The binder covers a surface made mostly of β-strands on a DUF779 domain-containing protein from Actinomycetes. Aromatic and aliphatic side chains lie beside several acidic ones, and the surrounding loops contribute arginines and cysteines.

Target sequence: MTRSLPADVLDVLDTVLRRDNPVHRALRRQVPHLKICNRCACGCGTAFFELDTTAVERVASAGSRTVVAADAQLYTDEGECVGEVLVFTHDGYLSWLEVCSLSDEVEVTLSAARRWLQSNMDADN

The binder is an antibody Fv, starting from: VH: EVQLVESGGGLVQPGGSLRLSCAASGFTFSDSFMNWVRQAPGKGLEWVGQIDHKYLGHTTHYAESVKGRFTISRDDSKNSLYLQMNSLKTEDTAVYYCARRQLGQRGLDYWGQGTTVTVSS VL: DIVMTQTPLSLSVTPGQPASISCKSSQSLLYSEGYTYLNWVLQKPGQSPQRLIYEASKRASGVPDRFSGSGSGTDFTLKISRVEAEDVGVYYCMQSYDGYTFGQGTKLEIK

A model of the two together, with the target as the first chain:
């Protein structure tokens, strides 16, 4: 039985990894192989992954280090930038999805990010 | 309140050894990348190395100038970071800072007060 | 290794006047068309370093808005729109793409 990613994680990953470039295409192929191994204790919704590295190829251009492979800024419906989400890779594999707050007033969680990213994408179309 | 407190600095002769500690409190230490950065007297900042958080298996990384001589370790149950310095040289004389990179933060977001290491004959 | 080069290495500024510090990296700090691995750190006299700017242009918490960062790729700038006495210290740019590497530092003094 293959365990599905939580919807907030999957939807954010799909949005942030949407670019048509070799890095994002390779990382999107890794997404079906991800499992959540932990969430940040802070309640922000940051998610840590594990995957079977024999089941999918590493992204060679990322090298053997930890890097931010994709990001998106988070804007409220009023247009205020309140944070960002970041997709980290380690050794060419998806490693974690991080939620970053820039606001003391607006709660920035992965669930909120999911809604804001979807709303922003609709407005851009 | 976040705190990083370095200790273990002192005077040592070339070729000697010294162990530095950094006690952490006020945050989830096990979720953080921990770093050592040093500053020679009257000089700029120089990164020494990093130890990754537990989800990356505590993998260590070192500046070329200290590889093979310095070892970074951590004990998450004690909220403590360590720097073992061996084969010390006079150019290792510096104030040594511990610095963290917390999840949800960028760059080295909090720095300790530093501990002084003097390597002199 | 990524080399960070700052100019100038020293500034003497009259209070209320602007200041500008340049930082150049030996390779691009922009990854995957999005993230920029450039930071600015301030060390005030007699103090430990503190984070000032991250992601090239984002101010850390508590940093006044007279500080601004800009640039991408290999060329970056820190600007202080109106220098105040409390701004004295040494400013370092720092790359966080592959380990951490600091520029030489720029000492800011009041004239």
């Amino acid at each position: 039985m293959t365990r599905s990613l939580p919807a907030d994680v999957l939807d954010v990953l799909d949005t942030v990894l949407r670019r048509d470039n070799p890095v994002h295409r390779a990382l999107r192929r890794q997404v079906p192989h991800l499992k959540i191994c932990n969430r940040c204790a802070c309640g922000c919704g940051t998610a840590f992954f594990e995957l079977d590295t024999t089941a999918v190829e590493r992204v060679a251009s990322a090298g053997s280090r930890t890097v931010v492979a994709a990001d998106a800024q988070l804007y409220t419906d009023e247009g205020e930038c309140v944070g960002e989400v970041l997709v980290f890779t380690h050794d060419g594999y998806l490693s974690w999805l991080e939620v970053c707050s820039l606001s003391d007033e607006v709660e920035v969680t992965l669930s909120a990010a999911r809604r804001w990213l979807q709303s922003n994408m609709d407005a851009d179309n | 309140e976040v705190q990083l407190v370095e200790s273990g600095g002192g005077l040592v002769q070339p070729g000697g050894s010294l162990r530095l500690s950094c006690a952490a409190s006020g945050f989830t230490f096990s979720d953080s990348f921990m770093n050592w950065v040093r500053q020679a007297p009257g000089k700029g900042l120089e990164w020494v190395g990093q130890i990754d958080h537990k989800y990356l298996g505590h993998t260590t990384h070192y500046a070329e100038s200290v590889k093979g001589r310095f070892t970074i370790s951590r004990d998450d149950s004690k909220n403590s970071l360590y720097l073992q310095m061996n084969s010390l040289k006079t150019e290792d004389t510096a104030v040594y800072y511990c610095a963290r990179r917390q999840l949800g933060q960028r760059g080295l977001d909090y720095w300790g007060q530093g501990t002084t290491v003097t390597v002199s004959s | 290794d990524i080399v960070m080069t700052q100019t100038p290495l020293s500034l003497s500024v009259t209070p209320g006047q602007p200041a500008s510090i340049s930082c150049k990296s030996s390779q691009s700090l922009l990854y995957s068309e999005g993230y920029t691995y450039l930071n600015w750190v301030l060390q005030k006299p007699g103090q430990s370093p503190q984070r000032l700017i991250y992601e090239a242009s984002k101010r850390a918490s508590g940093v006044p808005d007279r500080f601004s960062g800009s640039g991408s790729g290999t060329d970056f700038t820190l600007k202080i729109s109106r220098v105040e006495a409390e701004d004295v210290g040494v400013y370092y740019c720092m790359q966080s793409y592959d380990g951490y590497t600091f520029g030489q530092g720029t000492k800011l003094e009041i004239k």

All structures and effects on binding are computed from a model of the interface, not measured. Binder residues carry the label VH or VL, and the rest belong to the target. Numbering runs sequentially along each chain rather than by an antibody scheme. Each candidate is made from the incumbent, the best design so far, and compared with it.

## Candidate 1: VL Y35->H and VL Y97->F

VL Y35 in CDR-L1 rests against target V68 and L86, while VL Y97 in CDR-L3 lies against R65 and hydrogen-bonds to it. The variant with histidine and phenylalanine at these positions is predicted to bind far worse, and the starting design stays.

No reliable pose emerges, so the new contacts are unknown. A smaller, more polar histidine may cover the hydrophobic pair poorly, and phenylalanine lacks tyrosine's hydrogen-bonding hydroxyl, but the two effects cannot be separated.

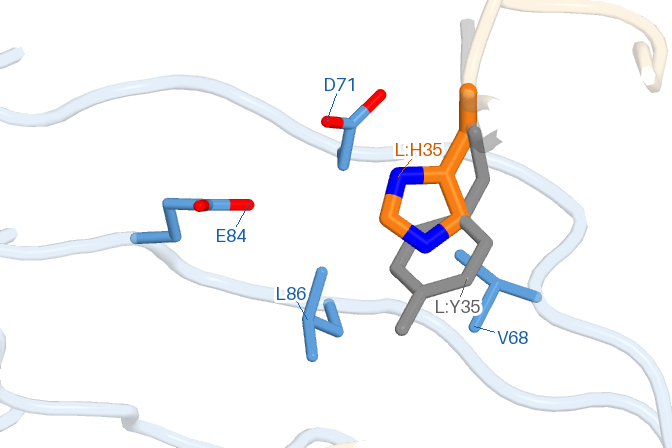
VL Y35->H near target V68, D71, E84 and L86, with the old side chain in gray, the new one in orange and target residues in blue. In every panel, a dashed line is a polar contact in that particular model; the text follows the consensus of the predictions, so the two can differ.

## Candidate 2: VL Y37->M

VL Y37 in CDR-L1 contacts target V67 and V68 and hydrogen-bonds to the V68 backbone. If the binder takes on methionine here, its engagement with the target is expected to be severely impaired. The tyrosine stays.

The model cannot place this variant with confidence. Methionine is hydrophobic but has neither the rigid ring nor the hydroxyl, which suggests that this strand needs more than a greasy neighbour.

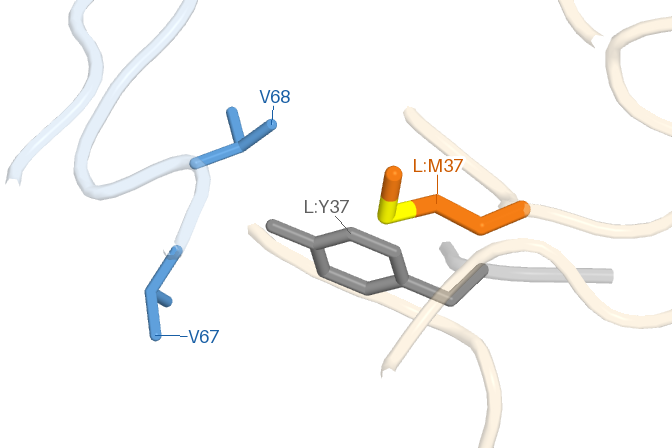
VL Y37->M beside target V67 and V68.

## Candidate 3: VL Y35->F

This substitution removes only the hydroxyl from the ring covering target V68 and L86. When it is introduced into the incumbent, predicted binding holds steady, and it is not carried forward.

The phenylalanine touches V68 and D71. VL K58 gains a salt bridge to D71 and contact with Q73, while VL Y31 lets go of V68 and VL S32 of A69. These shifts may offset one another, and the hydroxyl appears dispensable.

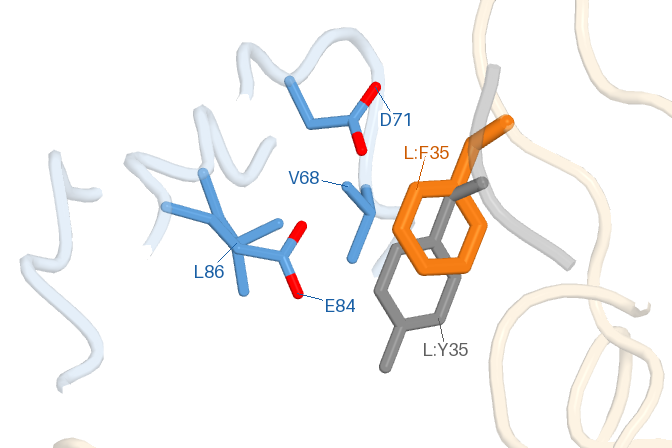
VL Y35->F among target V68, D71, E84 and L86.

## Candidate 4: VH L56->M and VH R106->N

VH L56 in CDR-H2 leans on target W96. VH R106 in CDR-H3 forms a salt bridge with E84 and lies against L86. With methionine and asparagine in their places, predicted affinity worsens sharply, and the pair is dropped.

There is no dependable structure to inspect. Asparagine is short and neutral, so it cannot keep the salt bridge, and a flexible methionine may fit W96 less snugly. Either or both could be responsible.

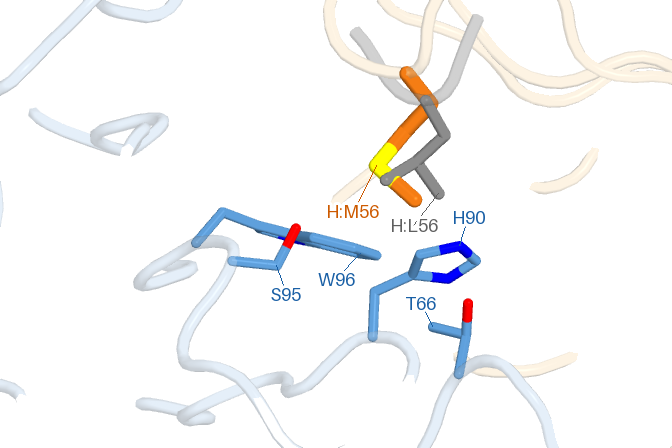
VH L56->M with target T66, H90, S95 and W96.

## Candidate 5: VL Y35->R

Arginine replaces the CDR-L1 ring that sits over target V68 and L86. Computationally, this binder compares very unfavorably with the incumbent, which is retained.

Its bound position is uncertain. Although the acidic D71 and E84 are close, a positive charge apparently cannot make up for losing a flat hydrophobic cover. That reading fits both the tolerated phenylalanine and the poor showing of the pair containing histidine.

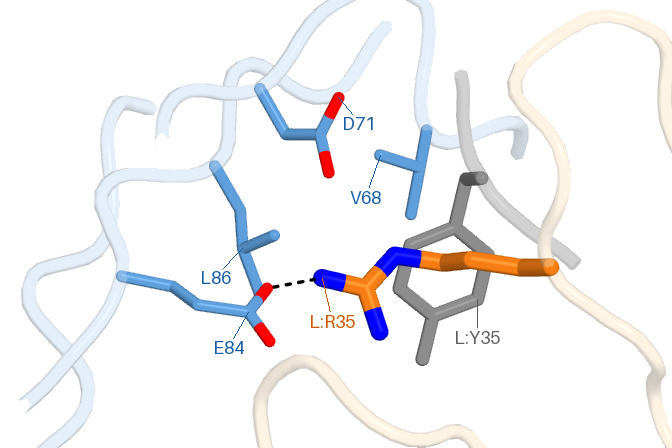
VL Y35->R near target V68, D71, E84 and L86.

## Candidate 6: VL D98->W

VL D98 in CDR-L3 sits against target R65. The tryptophan variant is predicted to bind about as well, and the incumbent is unchanged.

The indole keeps the R65 contact and reaches A62 and G63. Elsewhere, VH R101 gains contact with F88, and VL S32 stops packing against A69. There is room for bulk here, but the added surface may merely compensate for removing a negative charge beside an arginine.

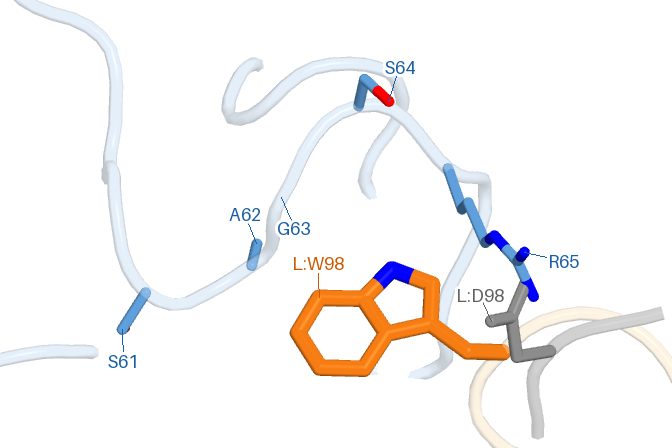
VL D98->W alongside target S61, A62, G63, S64 and R65.

## Candidate 7: VL Y54->I

VL Y54 is a framework residue whose ring presses on L102 in a target loop. With isoleucine in its place, engagement is expected to be greatly enhanced. This candidate becomes the incumbent.

The isoleucine only grazes L102, and the new bonds appear elsewhere. VH D31 hydrogen-bonds to the A41 backbone, VH G104 pairs backbone to backbone with S101, and VL E33 trades its R19 salt bridge for a hydrogen bond to H24. VL S32 loses its hold on A69. A plausible inference is that removing the bulky ring lets the VH loops settle closer to the target.

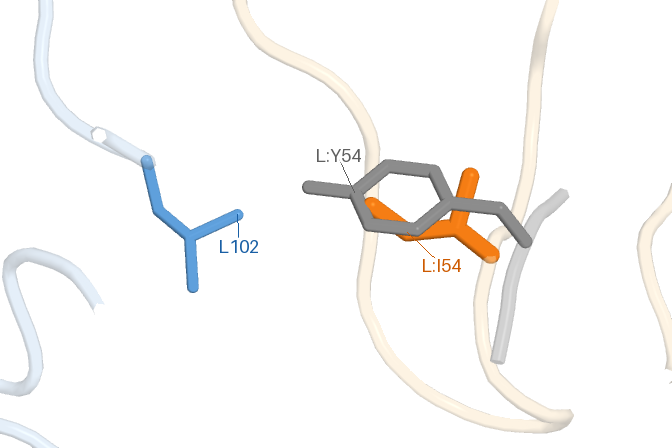
VL Y54->I next to target L102.

## Candidate 8: VH Y55->F

In the incumbent, VH Y55 in CDR-H2 lies against target N38 and F48. When phenylalanine is introduced, modelled binding stays level, so the tyrosine remains.

The new ring keeps both contacts, and VL E33 regains its salt bridge with R19. The ring, more than the hydroxyl, seems to do the work here.

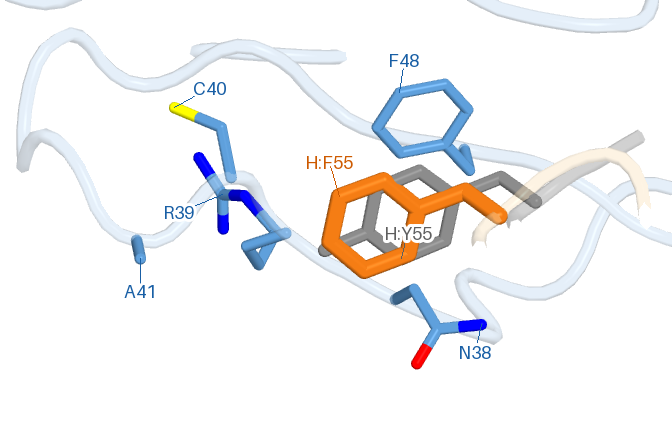
VH Y55->F with target N38, R39, C40, A41 and F48.

## Candidate 9: VH G104->N and VL I54->T

VH G104 in CDR-H3 uses its backbone to hydrogen-bond with target E98 and the S101 backbone, while VL I54 brushes L102. With asparagine and threonine substituted, predicted affinity worsens, and neither is kept.

The asparagine makes only glancing contact with C42 and the stretch from E98 to S101, without the glycine's hydrogen bonds. The threonine has no stable target partner. VH L103 picks up T46, and VL E33 loses contact with A69. A side chain at VH 104 probably hinders the close approach of the backbones, though the polar threonine may share the blame.

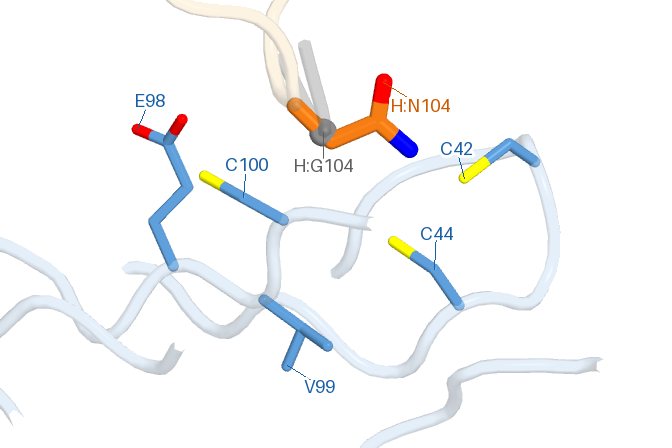
VH G104->N near target C42, C44, E98, V99 and C100.

## Candidate 10: VH R106->K

VH R106 now touches target L86 and C100 as well as its salt-bridge partner E84. Computationally, the binder carrying lysine binds comparably to the incumbent and does not displace it.

Lysine keeps the salt bridge and the C100 contact but gives up L86. VL E33 returns to R19, leaving H24 and A69. A long, positive side chain appears sufficient, consistent with the large loss for the pair that puts asparagine here.

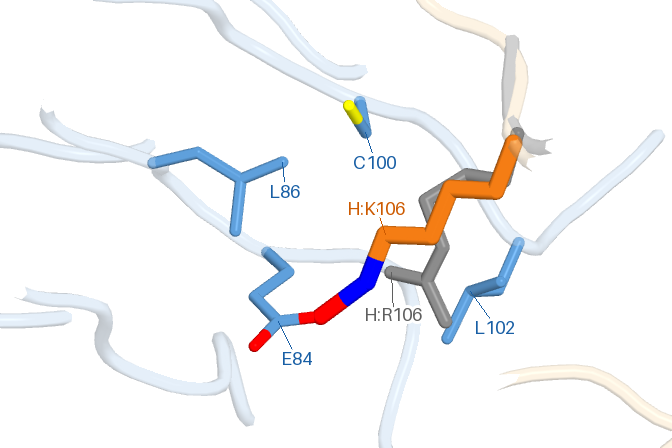
VH R106->K among target E84, L86, C100 and L102.

## Candidate 11: VH L103->I

VH L103 in CDR-H3 nestles against target F48 and E98. The isoleucine variant is predicted to bind about equally well, and leucine is retained.

Isoleucine preserves both contacts and adds T46, while VL E33 again moves from H24 and A69 to R19. The site seems indifferent to branching in an aliphatic side chain of this size.

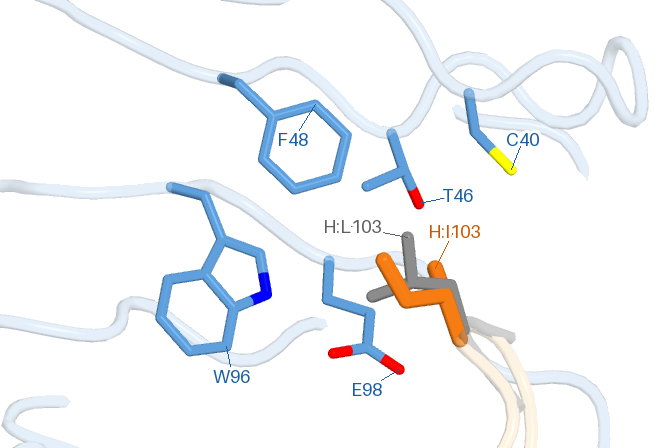
VH L103->I with target C40, T46, F48, W96 and E98.

## Candidate 12: VL S61->G

VL S61 in CDR-L2 hydrogen-bonds to target D104. If the binder takes on glycine, its engagement is expected to be preserved. The incumbent stands.

Glycine makes no lasting contact, but VL E33 recovers the R19 salt bridge and VL Y97 gains a backbone hydrogen bond with R65. The bond to D104 may be worth little, as is common where water competes, or those gains may balance its loss.

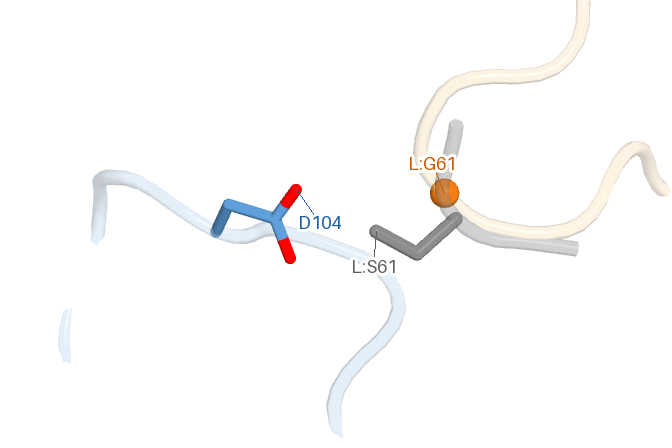
VL S61->G beside target D104.

## Candidate 13: VL G34->S and VL S96->D

Neither VL G34 in CDR-L1 nor VL S96 in CDR-L3 touches the target consistently. When serine and aspartate are introduced, predicted binding improves, and this candidate becomes the incumbent.

VL S34 hydrogen-bonds to D71, while VL D96 still has no steady partner on the target. The acidic VL E55 is no longer close to D71, VL K58 gains contact with L102, and VL E33 leaves H24 and A69. Giving D71 a hydrogen-bond donor and easing charge repulsion could explain the gain, but neither substitution is tested alone, and the aspartate may act indirectly.

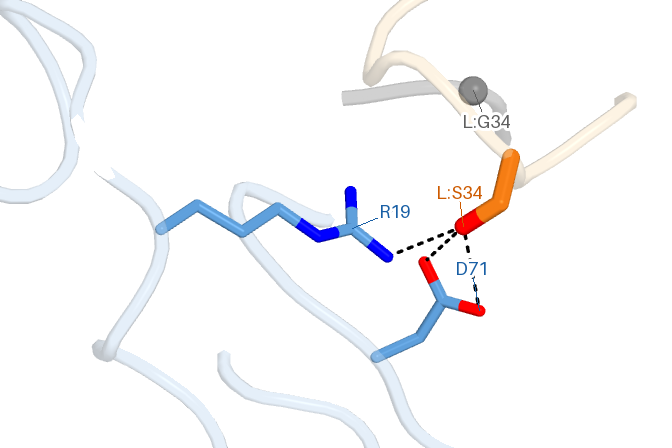
VL G34->S near target R19 and D71.

## Candidate 14: VH L103->W and VL S34->N

Both substitutions add bulk, one where VH L103 meets target F48 and E98, the other where VL S34 bonds to D71. Predicted affinity falls steeply, and the incumbent is kept.

The model finds no convincing bound arrangement. Tryptophan may overfill a site that accepts leucine and isoleucine, and asparagine may be too long to reproduce the serine's bond. The loss cannot be assigned to either alone.

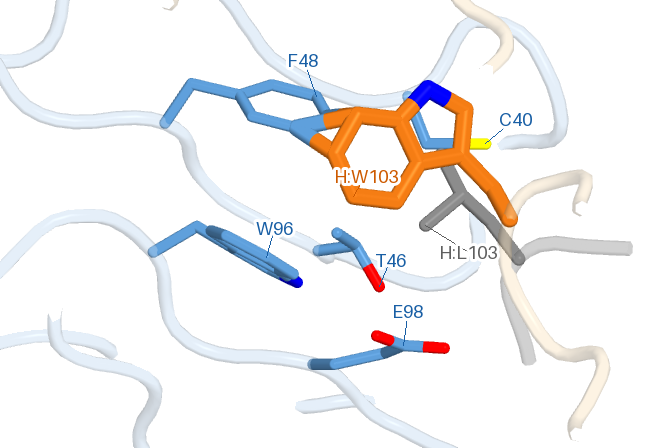
VH L103->W among target C40, T46, F48, W96 and E98.

## Candidate 15: VH H58->Y

VH H58 in CDR-H2 has no persistent contact with the target. Computationally, the binder carrying tyrosine binds more favorably than the incumbent and replaces it.

The tyrosine makes no steady contact either, so the contacts do not explain the gain. It might support the loop bearing VH Y55 and VH L56, but that is conjecture.

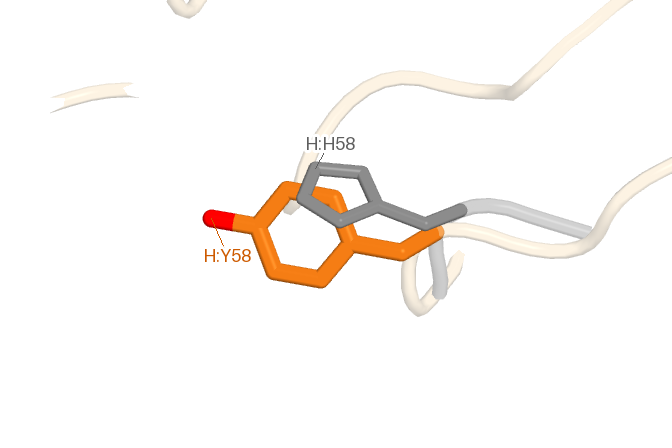
VH H58->Y, with no target residue close enough to be drawn.

## The resulting design and what the target wants

Candidate 15 is the best overall and is predicted to bind far better than the starting design. It carries VL Y54->I, VL G34->S, VL S96->D and VH H58->Y, and its interface is modelled with confidence.

Final sequence: VH: EVQLVESGGGLVQPGGSLRLSCAASGFTFSDSFMNWVRQAPGKGLEWVGQIDHKYLGYTTHYAESVKGRFTISRDDSKNSLYLQMNSLKTEDTAVYYCARRQLGQRGLDYWGQGTTVTVSS VL: DIVMTQTPLSLSVTPGQPASISCKSSQSLLYSESYTYLNWVLQKPGQSPQRLIIEASKRASGVPDRFSGSGSGTDFTLKISRVEAEDVGVYYCMQDYDGYTFGQGTKLEIK

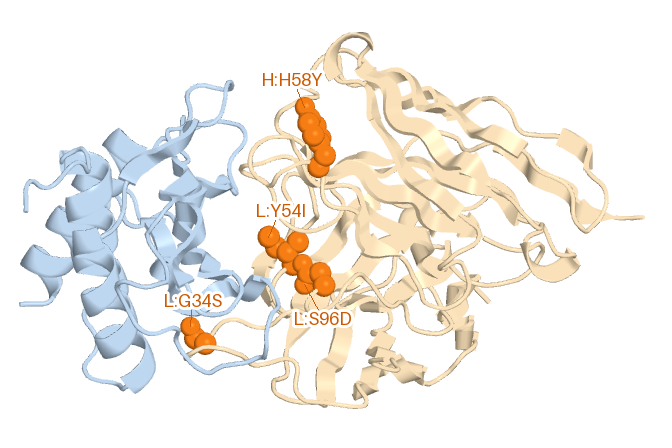
The whole final complex, with the target in pale blue, the binder in pale orange and side chains that differ from the start as orange spheres.

On the VL side, the predictions favor aromatic cover for target V68 and L86: tyrosine or phenylalanine at VL 35, and at VL 37 a tyrosine that also bonds to the V68 backbone. They favor serine at VL 34 facing D71, together with aspartate at VL 96, and isoleucine over tyrosine at VL 54 beside L102. VL 61 and VL 98 appear more permissive.

On the VH side, they favor a ring at VH 55 and a medium aliphatic side chain at VH 103 around F48, glycine at VH 104 for backbone bonds to E98 and S101, and tyrosine at VH 58. Arginine or lysine suits VH 106, although in the final model that arginine rests on L86 and C100 and the salt bridge to E84 comes from VL K58. VH F33 and VH L56 cover W96, and VH R101 pairs with E98, but no candidate isolates their contributions.

The predictions argue most directly against arginine at VL 35 and methionine at VL 37. On the weaker evidence of paired substitutions, they also discourage histidine at VL 35, extra bulk at VH 103, VH 104 or VL 34, and a short, neutral residue at VH 106.